# Substitutions in a minibinder against a DUF5615 protein

A binder at this site had to satisfy the backbone hydrogen bonding of a strand, cover a greasy helix face and accommodate nearby charges of both signs. The target was a DUF5615 domain-containing protein from Actinomycetes, and the binder had 83 residues. All structures and binding effects here were computed, and none was tested experimentally.

Target sequence: MKLLLDEMNPRALAEALGQIGIDAVTVADLRISGAPDSEVFAAARADKRAVLTENVADFIRLAAELLTAGGHHSRLVIALSSRFSRRPAGIGPLTTAVAALVAEDLNDRVVYLQRCHDRP

Starting binder: QLKYLSIFIRPSPSDPEAVKVGRQILLSPMSVKSEKALLKFFRKHREEMEKYPSIRPRAPQRPGESDEEMRKRFWEEVERRLQ

Folding the sequences together gives this model.
């Protein structure tokens, strides 16, 4: 599984994911910090990476534009900020949630991560 | 309990109705900020997802479980969590 972490995700998350064998890069690793979301989305598609983001609106709009144009190979993983903190204490739970996707084909999918202990 | 909720969307460009429906469904959760709103999004679009095979929910599949059985379990979980 290959990920591109958007600018809101900390480097510590990429490091934690790497420790469990997930190929995760940041926008800084690709030297596209501050780039428009369209450039981030295109870079992820070119390298067969899923974008990990909390920003549903911007990336969902890009995926919809691609679909309308007859394009394929969008891969989105949504980890809502209401469910997953990007502060240091939240990196473990977010890493664990991402690990549930390791065996999945993410091509042409929008994935909404869930926490195991949200509600009884 | 599901570890993720997801949707697979790959309508054929030769089927403009499926493309239009897929776009509408994809954009529907643009403002979703809570789990409850996300579950309501899936419930709202269930009929359309059942009509269009190229637009379908996916969840972690159990060993030996068919796609149809996984989709049935997916919808049961959505309704259970909205109670």
């Amino acid at each position: 599984m290959k990920l591109l972490l958007d600018e809101m995700n900390p480097r510590a998350l990429a490091e934690a994911l790497g420790q469990i064998g997930i190929d995760a890069v940041t926008v800084a690793d690709l030297r596209i910090s501050g780039a428009p979301d369209s450039e981030v989305f295109a870079a992820a598609r070119a390298d067969k990476r899923a974008v990990l983001t909390e920003n549903v609106a911007d990336f969902i709009r890009l995926a919809a534009e691609l679909l309308t144009a007859g394009g394929h190979h969008s891969r989105l993983v949504i980890a809502l900020s209401s469910r997953f903190s990007r502060r240091p204490a939240g990196i473990g739970p977010l890493t664990t949630a991402v690990a549930a996707l390791v065996a999945e084909d993410l091509n042409d999918r929008v994935v909404y991560l869930q926490r195991c202990h949200d509600r009884p | 309990q599901l570890k993720y909720l997801s949707i697979f969307i790959r309508p054929s460009p030769s089927d403009p109705e499926a493309v239009k429906v897929g776009r509408q469904i994809l954009l529907s959760p643009m403002s979703v900020k809570s789990e409850k709103a996300l579950l309501k999004f899936f419930r709202k679009h269930r009929e359309e997802m059942e009509k269009y095979p190229s637009i379908r929910p996916r969840a972690p599949q159990r060993p030996g479980e068919s796609d149809e059985e996984m989709r049935k379990r997916f919808w049961e979980e959505v309704e259970r969590r909205l109670q």

The binder's first strand paired with the target's R109–Q114 strand, while its first helix lay against the target's V56–T68 helix. Every substitution was made in the baseline, the best binder up to that point.

## Design 1: G22N, E35K, R80E

Binder G22, in the first helix, grazed target L67. E35, in the second, formed a salt bridge with target R83, and R80, in the third, had no lasting contact. The variant was predicted to bind far worse. It could not be placed reliably on the target. Lysine may have repelled target R83, but that change was not isolated.

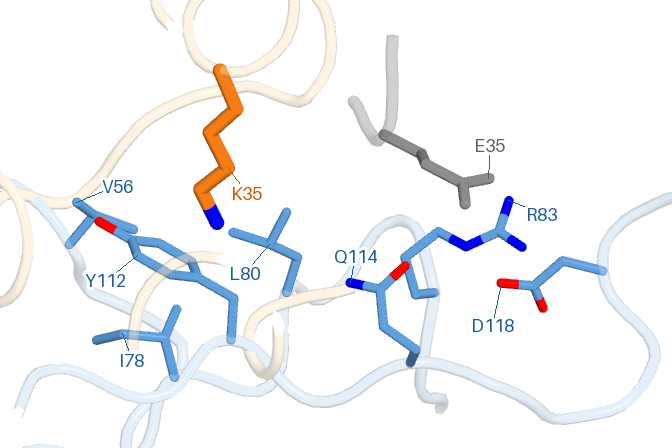
E35K laid onto the earlier pose near target R83, with the old side chain gray, the new one orange and target residues blue. The close-ups each come from a single predicted structure, whose polar contacts are dashed; the text counts only contacts that most of the models share.

## Design 2: Y4I, R10S, R81K

Binder Y4, on the first strand, lay against target L101, E104, V111 and L113 and hydrogen-bonded to E104. Loop residue R10 touched target H72 and formed a salt bridge with D108, while R81, in the third helix, hydrogen-bonded to target Q114. This binder was predicted to fall far short of the baseline. I4 retained only target L101, S10 merely brushed L67, and K81 made no steady contact. Any of these losses could have contributed.

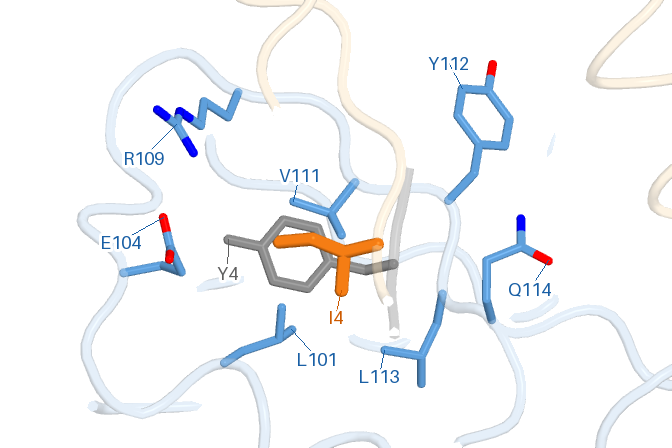
Y4I beside target L101, E104, V111 and L113.

## Design 3: E35D

Binder E35 paired its carboxylate with target R83. The predicted consequence of E35D for complex formation was a gain. Aspartate kept the salt bridge and also nestled against the arginine, while binder R10 gained a hydrogen bond to target H72. The shorter acid probably allowed a snugger ion pair. This became the baseline.

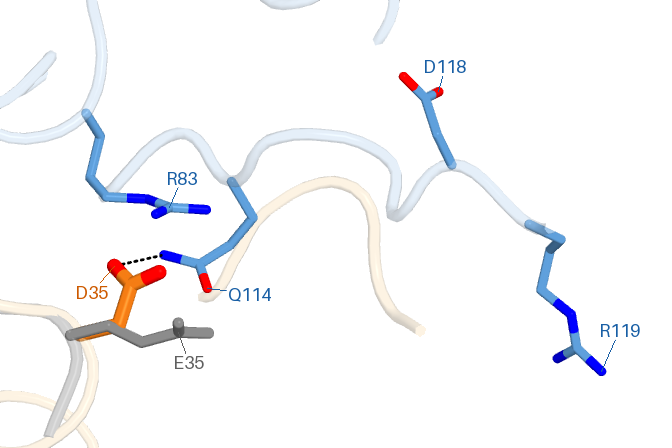
E35D beside target R83.

## Design 4: M30A

Binder M30, in the first helix, rested on target A57 and I60. In the model, M30A probably left recognition of the target intact. Alanine touched only A57, suggesting that methionine's reach added little. The baseline was unchanged.

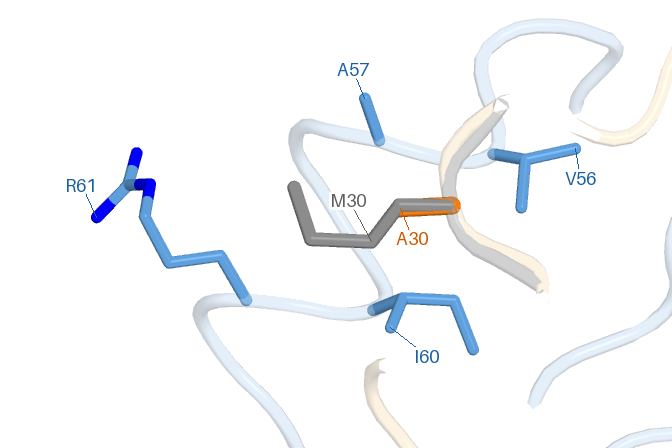
M30A beside target A57 and I60.

## Design 5: L5M

Binder L5, on the first strand, shared a backbone hydrogen bond with target Y112 and leaned on Q114. With L5M, the modelled complex appeared about as stable as the baseline. Methionine preserved both interactions, as might be expected of a similarly sized nonpolar residue, but was not carried forward.

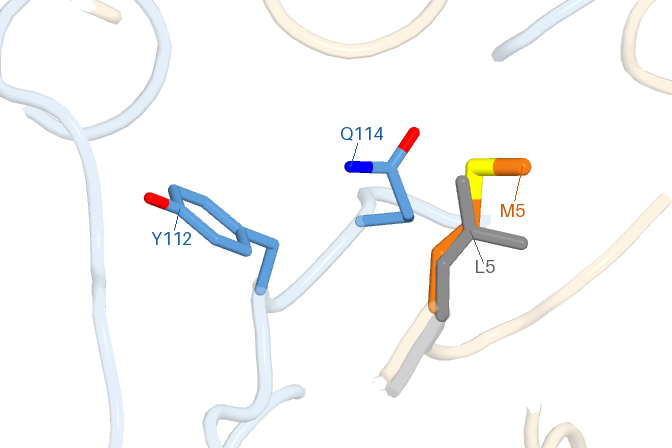
L5M beside target Y112 and Q114.

## Design 6: I9V

Binder I9, at the end of the first strand, touched target L67 and bonded to the backbone of D108. The variant's predicted affinity was lower than the baseline's. Valine kept the backbone bond but no longer reached L67, and binder R10 lost its hydrogen bond to target H72. The missing methyl group probably loosened the hydrophobic fit.

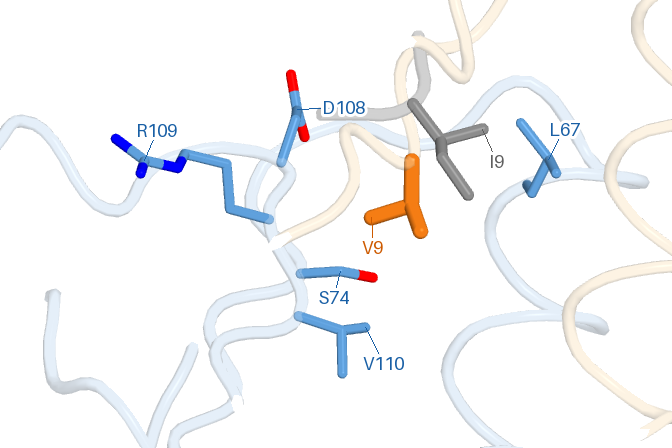
I9V beside target L67 and D108.

## Design 7: Y4K, I7T, M30I

Binder Y4 covered the patch around target L101, I7 bonded to the backbone of target V110, and M30 touched target A57 and I60. The variant was predicted to bind much worse. No dependable binding arrangement emerged. A charge on the largely nonpolar patch was a plausible cause, although the other substitutions could not be excluded.

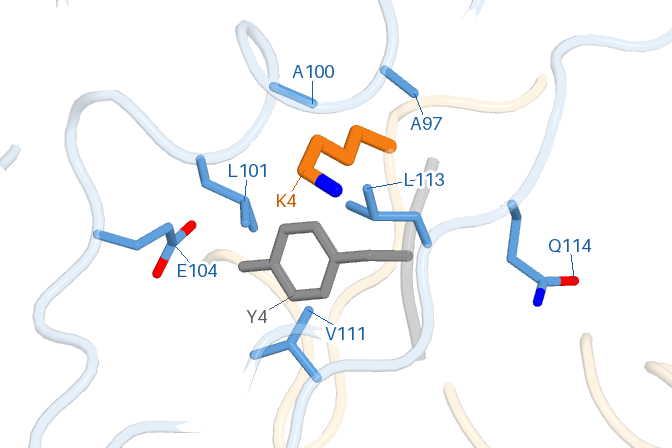
Y4K laid onto the earlier pose near target L101, E104, V111 and L113.

## Design 8: Y4I, S6D, R10N

Along the binder's first strand and following loop, Y4 covered the target L101 patch, S6 hydrogen-bonded to target R109 and touched V111, and R10 engaged target H72 and D108. This binder underperformed the baseline by a wide predicted margin. D6 gained a salt bridge to target R109, but I4 reached only L101 and V111, and N10 kept only a contact with D108. The new ion pair apparently could not offset these losses.

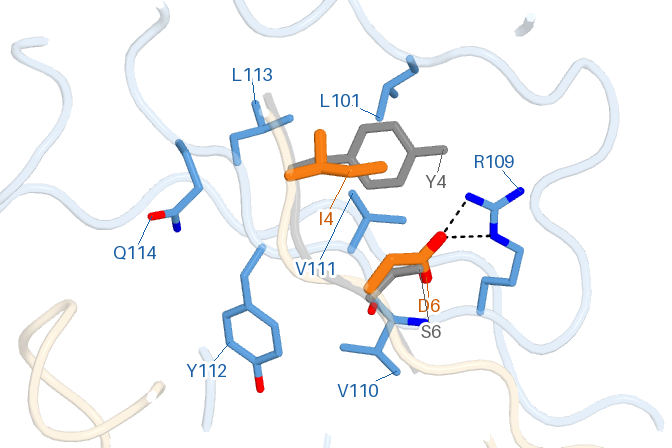
Y4I and S6D beside target L101, R109 and V111.

## Design 9: I9H

Binder I9 set a nonpolar side chain against target L67 and bonded to the D108 backbone. For complex formation, I9H brought a large predicted loss. Histidine kept both interactions, touched target D108 and R109, and added a hydrogen bond to the D108 backbone. However, binder R10 lost its hydrogen bond to target H72 and its close packing with D108. The polar ring may have suited the spot poorly and disturbed its neighbor.

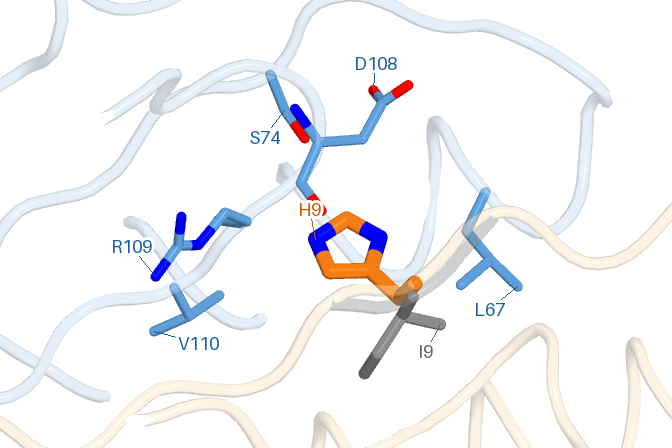
I9H beside target L67, D108 and R109.

## Design 10: R81L

Binder R81 reached from the third helix to hydrogen-bond with target Q114. According to the model, R81L probably impaired recognition. Leucine made no lasting target contact, and its inability to donate a side-chain hydrogen bond was the likely reason.

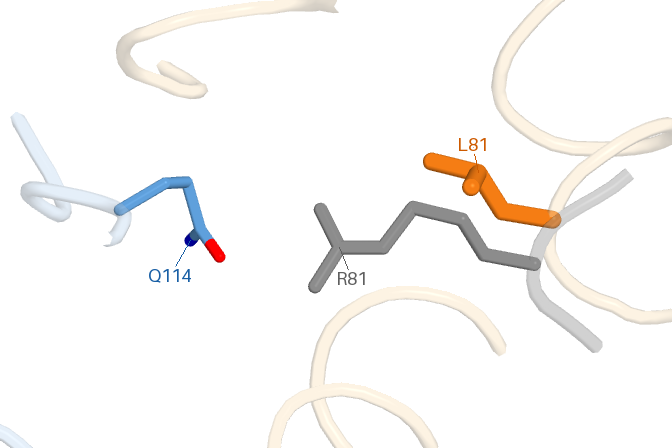
R81L near target Q114.

## Design 11: R10Y

Binder R10 hydrogen-bonded to target H72 and formed a salt bridge with D108. Carrying R10Y, the modelled complex appeared far less stable than the baseline. Tyrosine still lay against H72 but made neither polar interaction, suggesting that bulk could not replace arginine's charged tip.

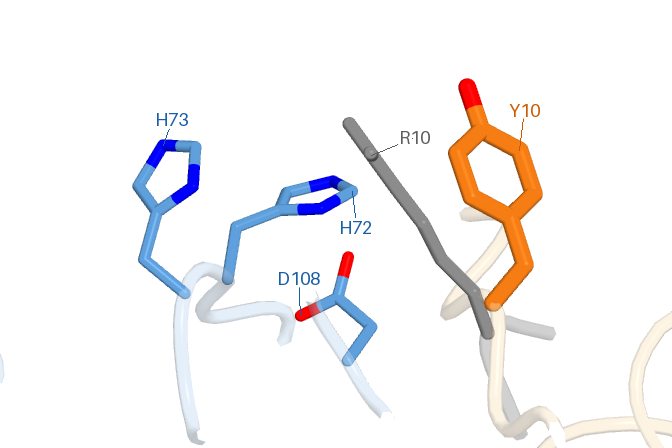
R10Y beside target H72 and D108.

## Design 12: S28D, P29L, M30A

In the binder's first helix, S28 had no steady contact, P29 skimmed target V56 and Y112, and M30 rested on target A57 and I60. The variant's predicted affinity was higher than the baseline's. L29 settled against target I60, V110 and Y112, A30 touched I60, and D28 stayed clear. Binder V32 gained contact and a backbone hydrogen bond with target Y112, while binder K33 lost its bond to target S82.

Since M30A alone had been neutral, the benefit plausibly involved positions 28 or 29. Replacing proline could have eased the helix geometry as well as adding contact. This became the baseline, although it lacked the hydrogen bond from binder R10 to target H72.

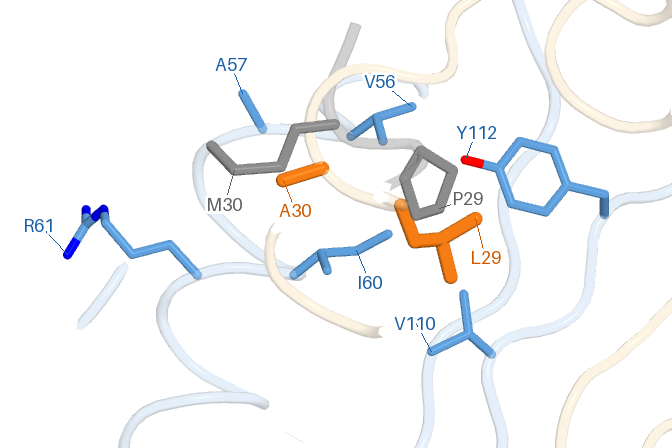
M30A and P29L beside target I60, V110 and Y112.

## Design 13: R10Y, V19A, L38P

Binder R10 paired with target D108 and touched H72. V19, in the first helix, grazed target L67 and T68, and L38, in the second, met target Y112. The variant was predicted to bind far worse. Y10 lost the salt bridge, A19 still grazed target L67, and P38 still met Y112. R10Y had already been damaging alone, and proline may also have distorted the second helix.

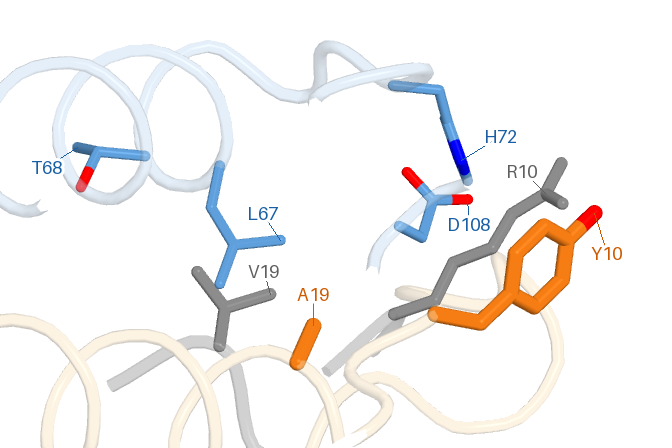
R10Y and V19A near target L67, T68, H72 and D108.

## Design 14: A30L

Binder A30 touched target I60. The binder with A30L roughly matched the baseline in predicted binding. Leucine also reached target A57 and R61, while binder V32 lost its hydrogen bond to target Y112. Size again seemed unimportant here, and alanine stayed.

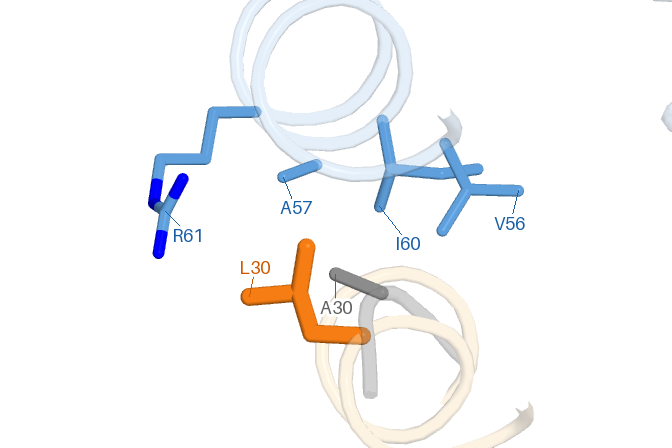
A30L beside target A57, I60 and R61.

## Design 15: F8P, L26K, S34G

Binder F8, on the first strand, lay over target D108 and R109. L26, in the first helix, met target I60, A63, A64 and L67, and loop residue S34 brushed target L80. The predicted effect on complex formation was a large loss. P8 and K26 made only glancing contacts, while G34 still brushed L80. Proline suits strands poorly and lysine suits greasy surfaces poorly, so either could have been responsible.

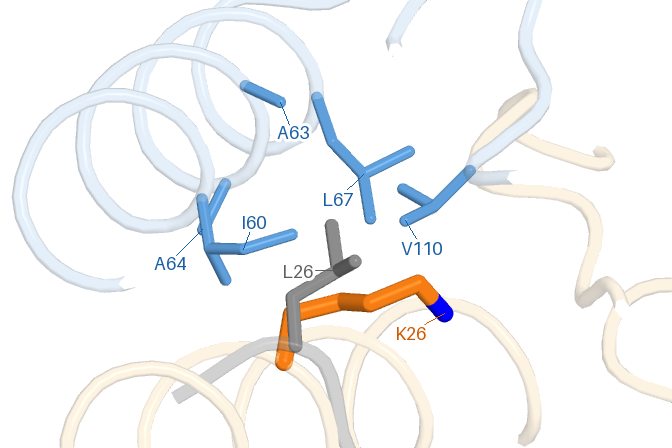
L26K beside target I60, A63, A64 and L67.

## Design 16: K3N, Y4F, L29A

Binder K3, just before the first strand, touched target A100 and bonded to the Q114 backbone. Y4 covered the target L101 patch, and L29 met target I60, V110 and Y112. In the model, the substitutions probably left recognition intact. N3 kept its contacts and added target C116, F4 retained L101, E104 and V111 without the hydrogen bond, and A29 kept only I60. Unless the effects cancelled, neither tyrosine's hydroxyl nor leucine's bulk was essential. The baseline stood.

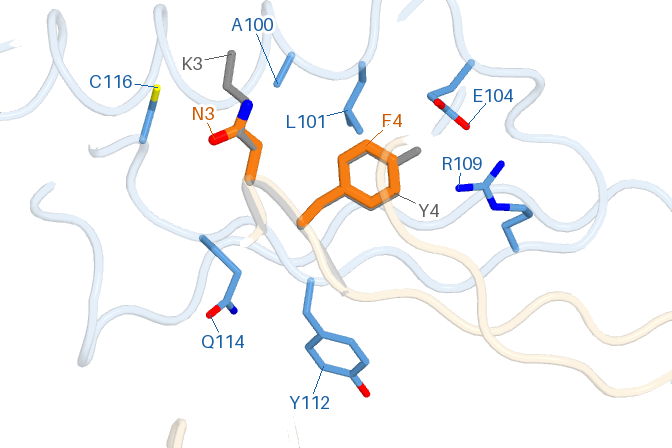
Y4F and K3N beside target A100, L101, E104 and C116.

## Design 17: L2T, G22W, L29I

Binder L2, in the opening loop, skimmed target Q114, G22 grazed target L67, and L29 met target I60, V110 and Y112. With these substitutions, the modelled complex appeared much less stable than the baseline. I29 kept leucine's partners, T2 stayed peripheral, and W22 made no steady contact. Nearby, binder L26 lost target A63. Tryptophan may have crowded the helix, but the contacts offered no clear explanation.

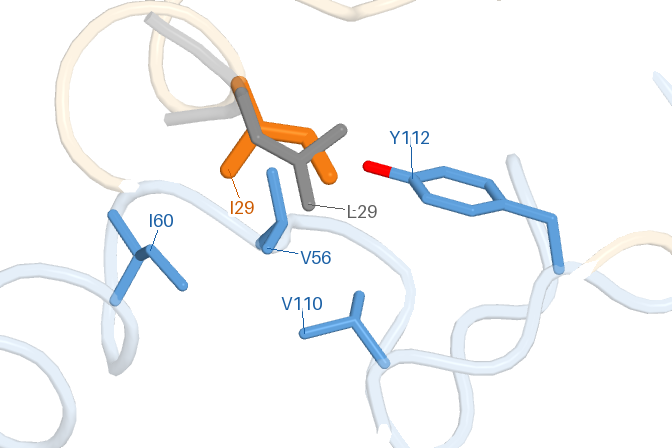
L29I beside target I60, V110 and Y112.

## Design 18: K33E

Binder K33, in the loop after the first helix, only brushed target L80 and S82. The variant's predicted affinity was about the same as the baseline's. Glutamate was equally peripheral, probably explaining why charge reversal mattered little. It was not retained.

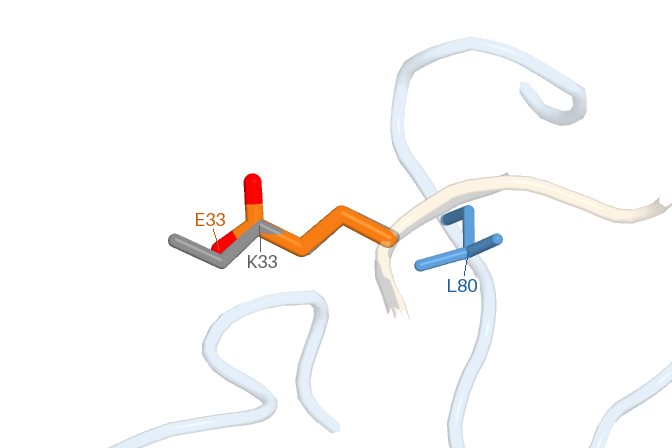
K33E near target L80.

## Design 19: I7T, F8S, I9T

Binder I7 and I9 bonded to the backbones of target V110 and D108, I9 also touched target L67, and F8 lay over target D108 and R109. The variant was predicted to bind far worse. The binder adopted a different pose, with none of these positions in steady contact. Small polar residues may have destabilized the strand or its pairing.

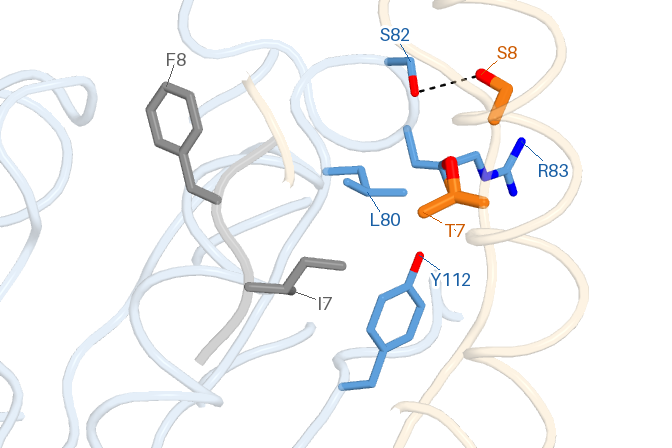
I7T and F8S, with the old binder laid onto the new pose, and target L80, S82, R83 and Y112 drawn.

## The resulting binder

Design 12 was the best overall, carrying S28D, P29L, M30A and E35D. It was predicted to bind better than the starting binder, with a confidently modelled interface.

Final binder: QLKYLSIFIRPSPSDPEAVKVGRQILLDLASVKSDKALLKFFRKHREEMEKYPSIRPRAPQRPGESDEEMRKRFWEEVERRLQ

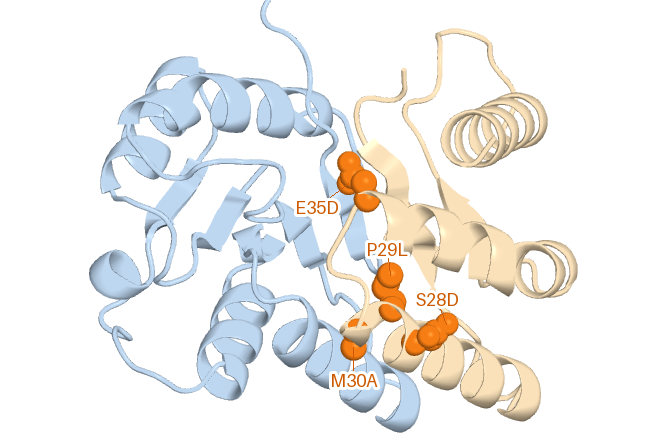
The final complex, with the target pale blue, the binder pale orange and side chains that differ from the start as orange spheres.

## What the predictions favored

The predictions favored an intact binder strand paired with the backbone of target D108–Q114. Isoleucine at binder position 9, against target L67, did better than a smaller or more polar residue. Position 4 appeared to prefer an aromatic ring over target L101 and V111, although it was only varied in combinations.

Among polar contacts, the models favored binder R10 at target D108, binder R81 at target Q114, and aspartate over glutamate at binder position 35 against target R83. In the first helix, the best design had nonpolar residues at 26 and 29 facing target I60, with leucine or possibly alanine serving at 29. Binder positions 5, 30 and 33 tolerated the single changes tried.

Changes to avoid, on the weaker evidence of combined substitutions, included lysine at binder positions 4, 26 or 35, larger residues at 22, proline at 8 or 38, and small polar residues across 7–9.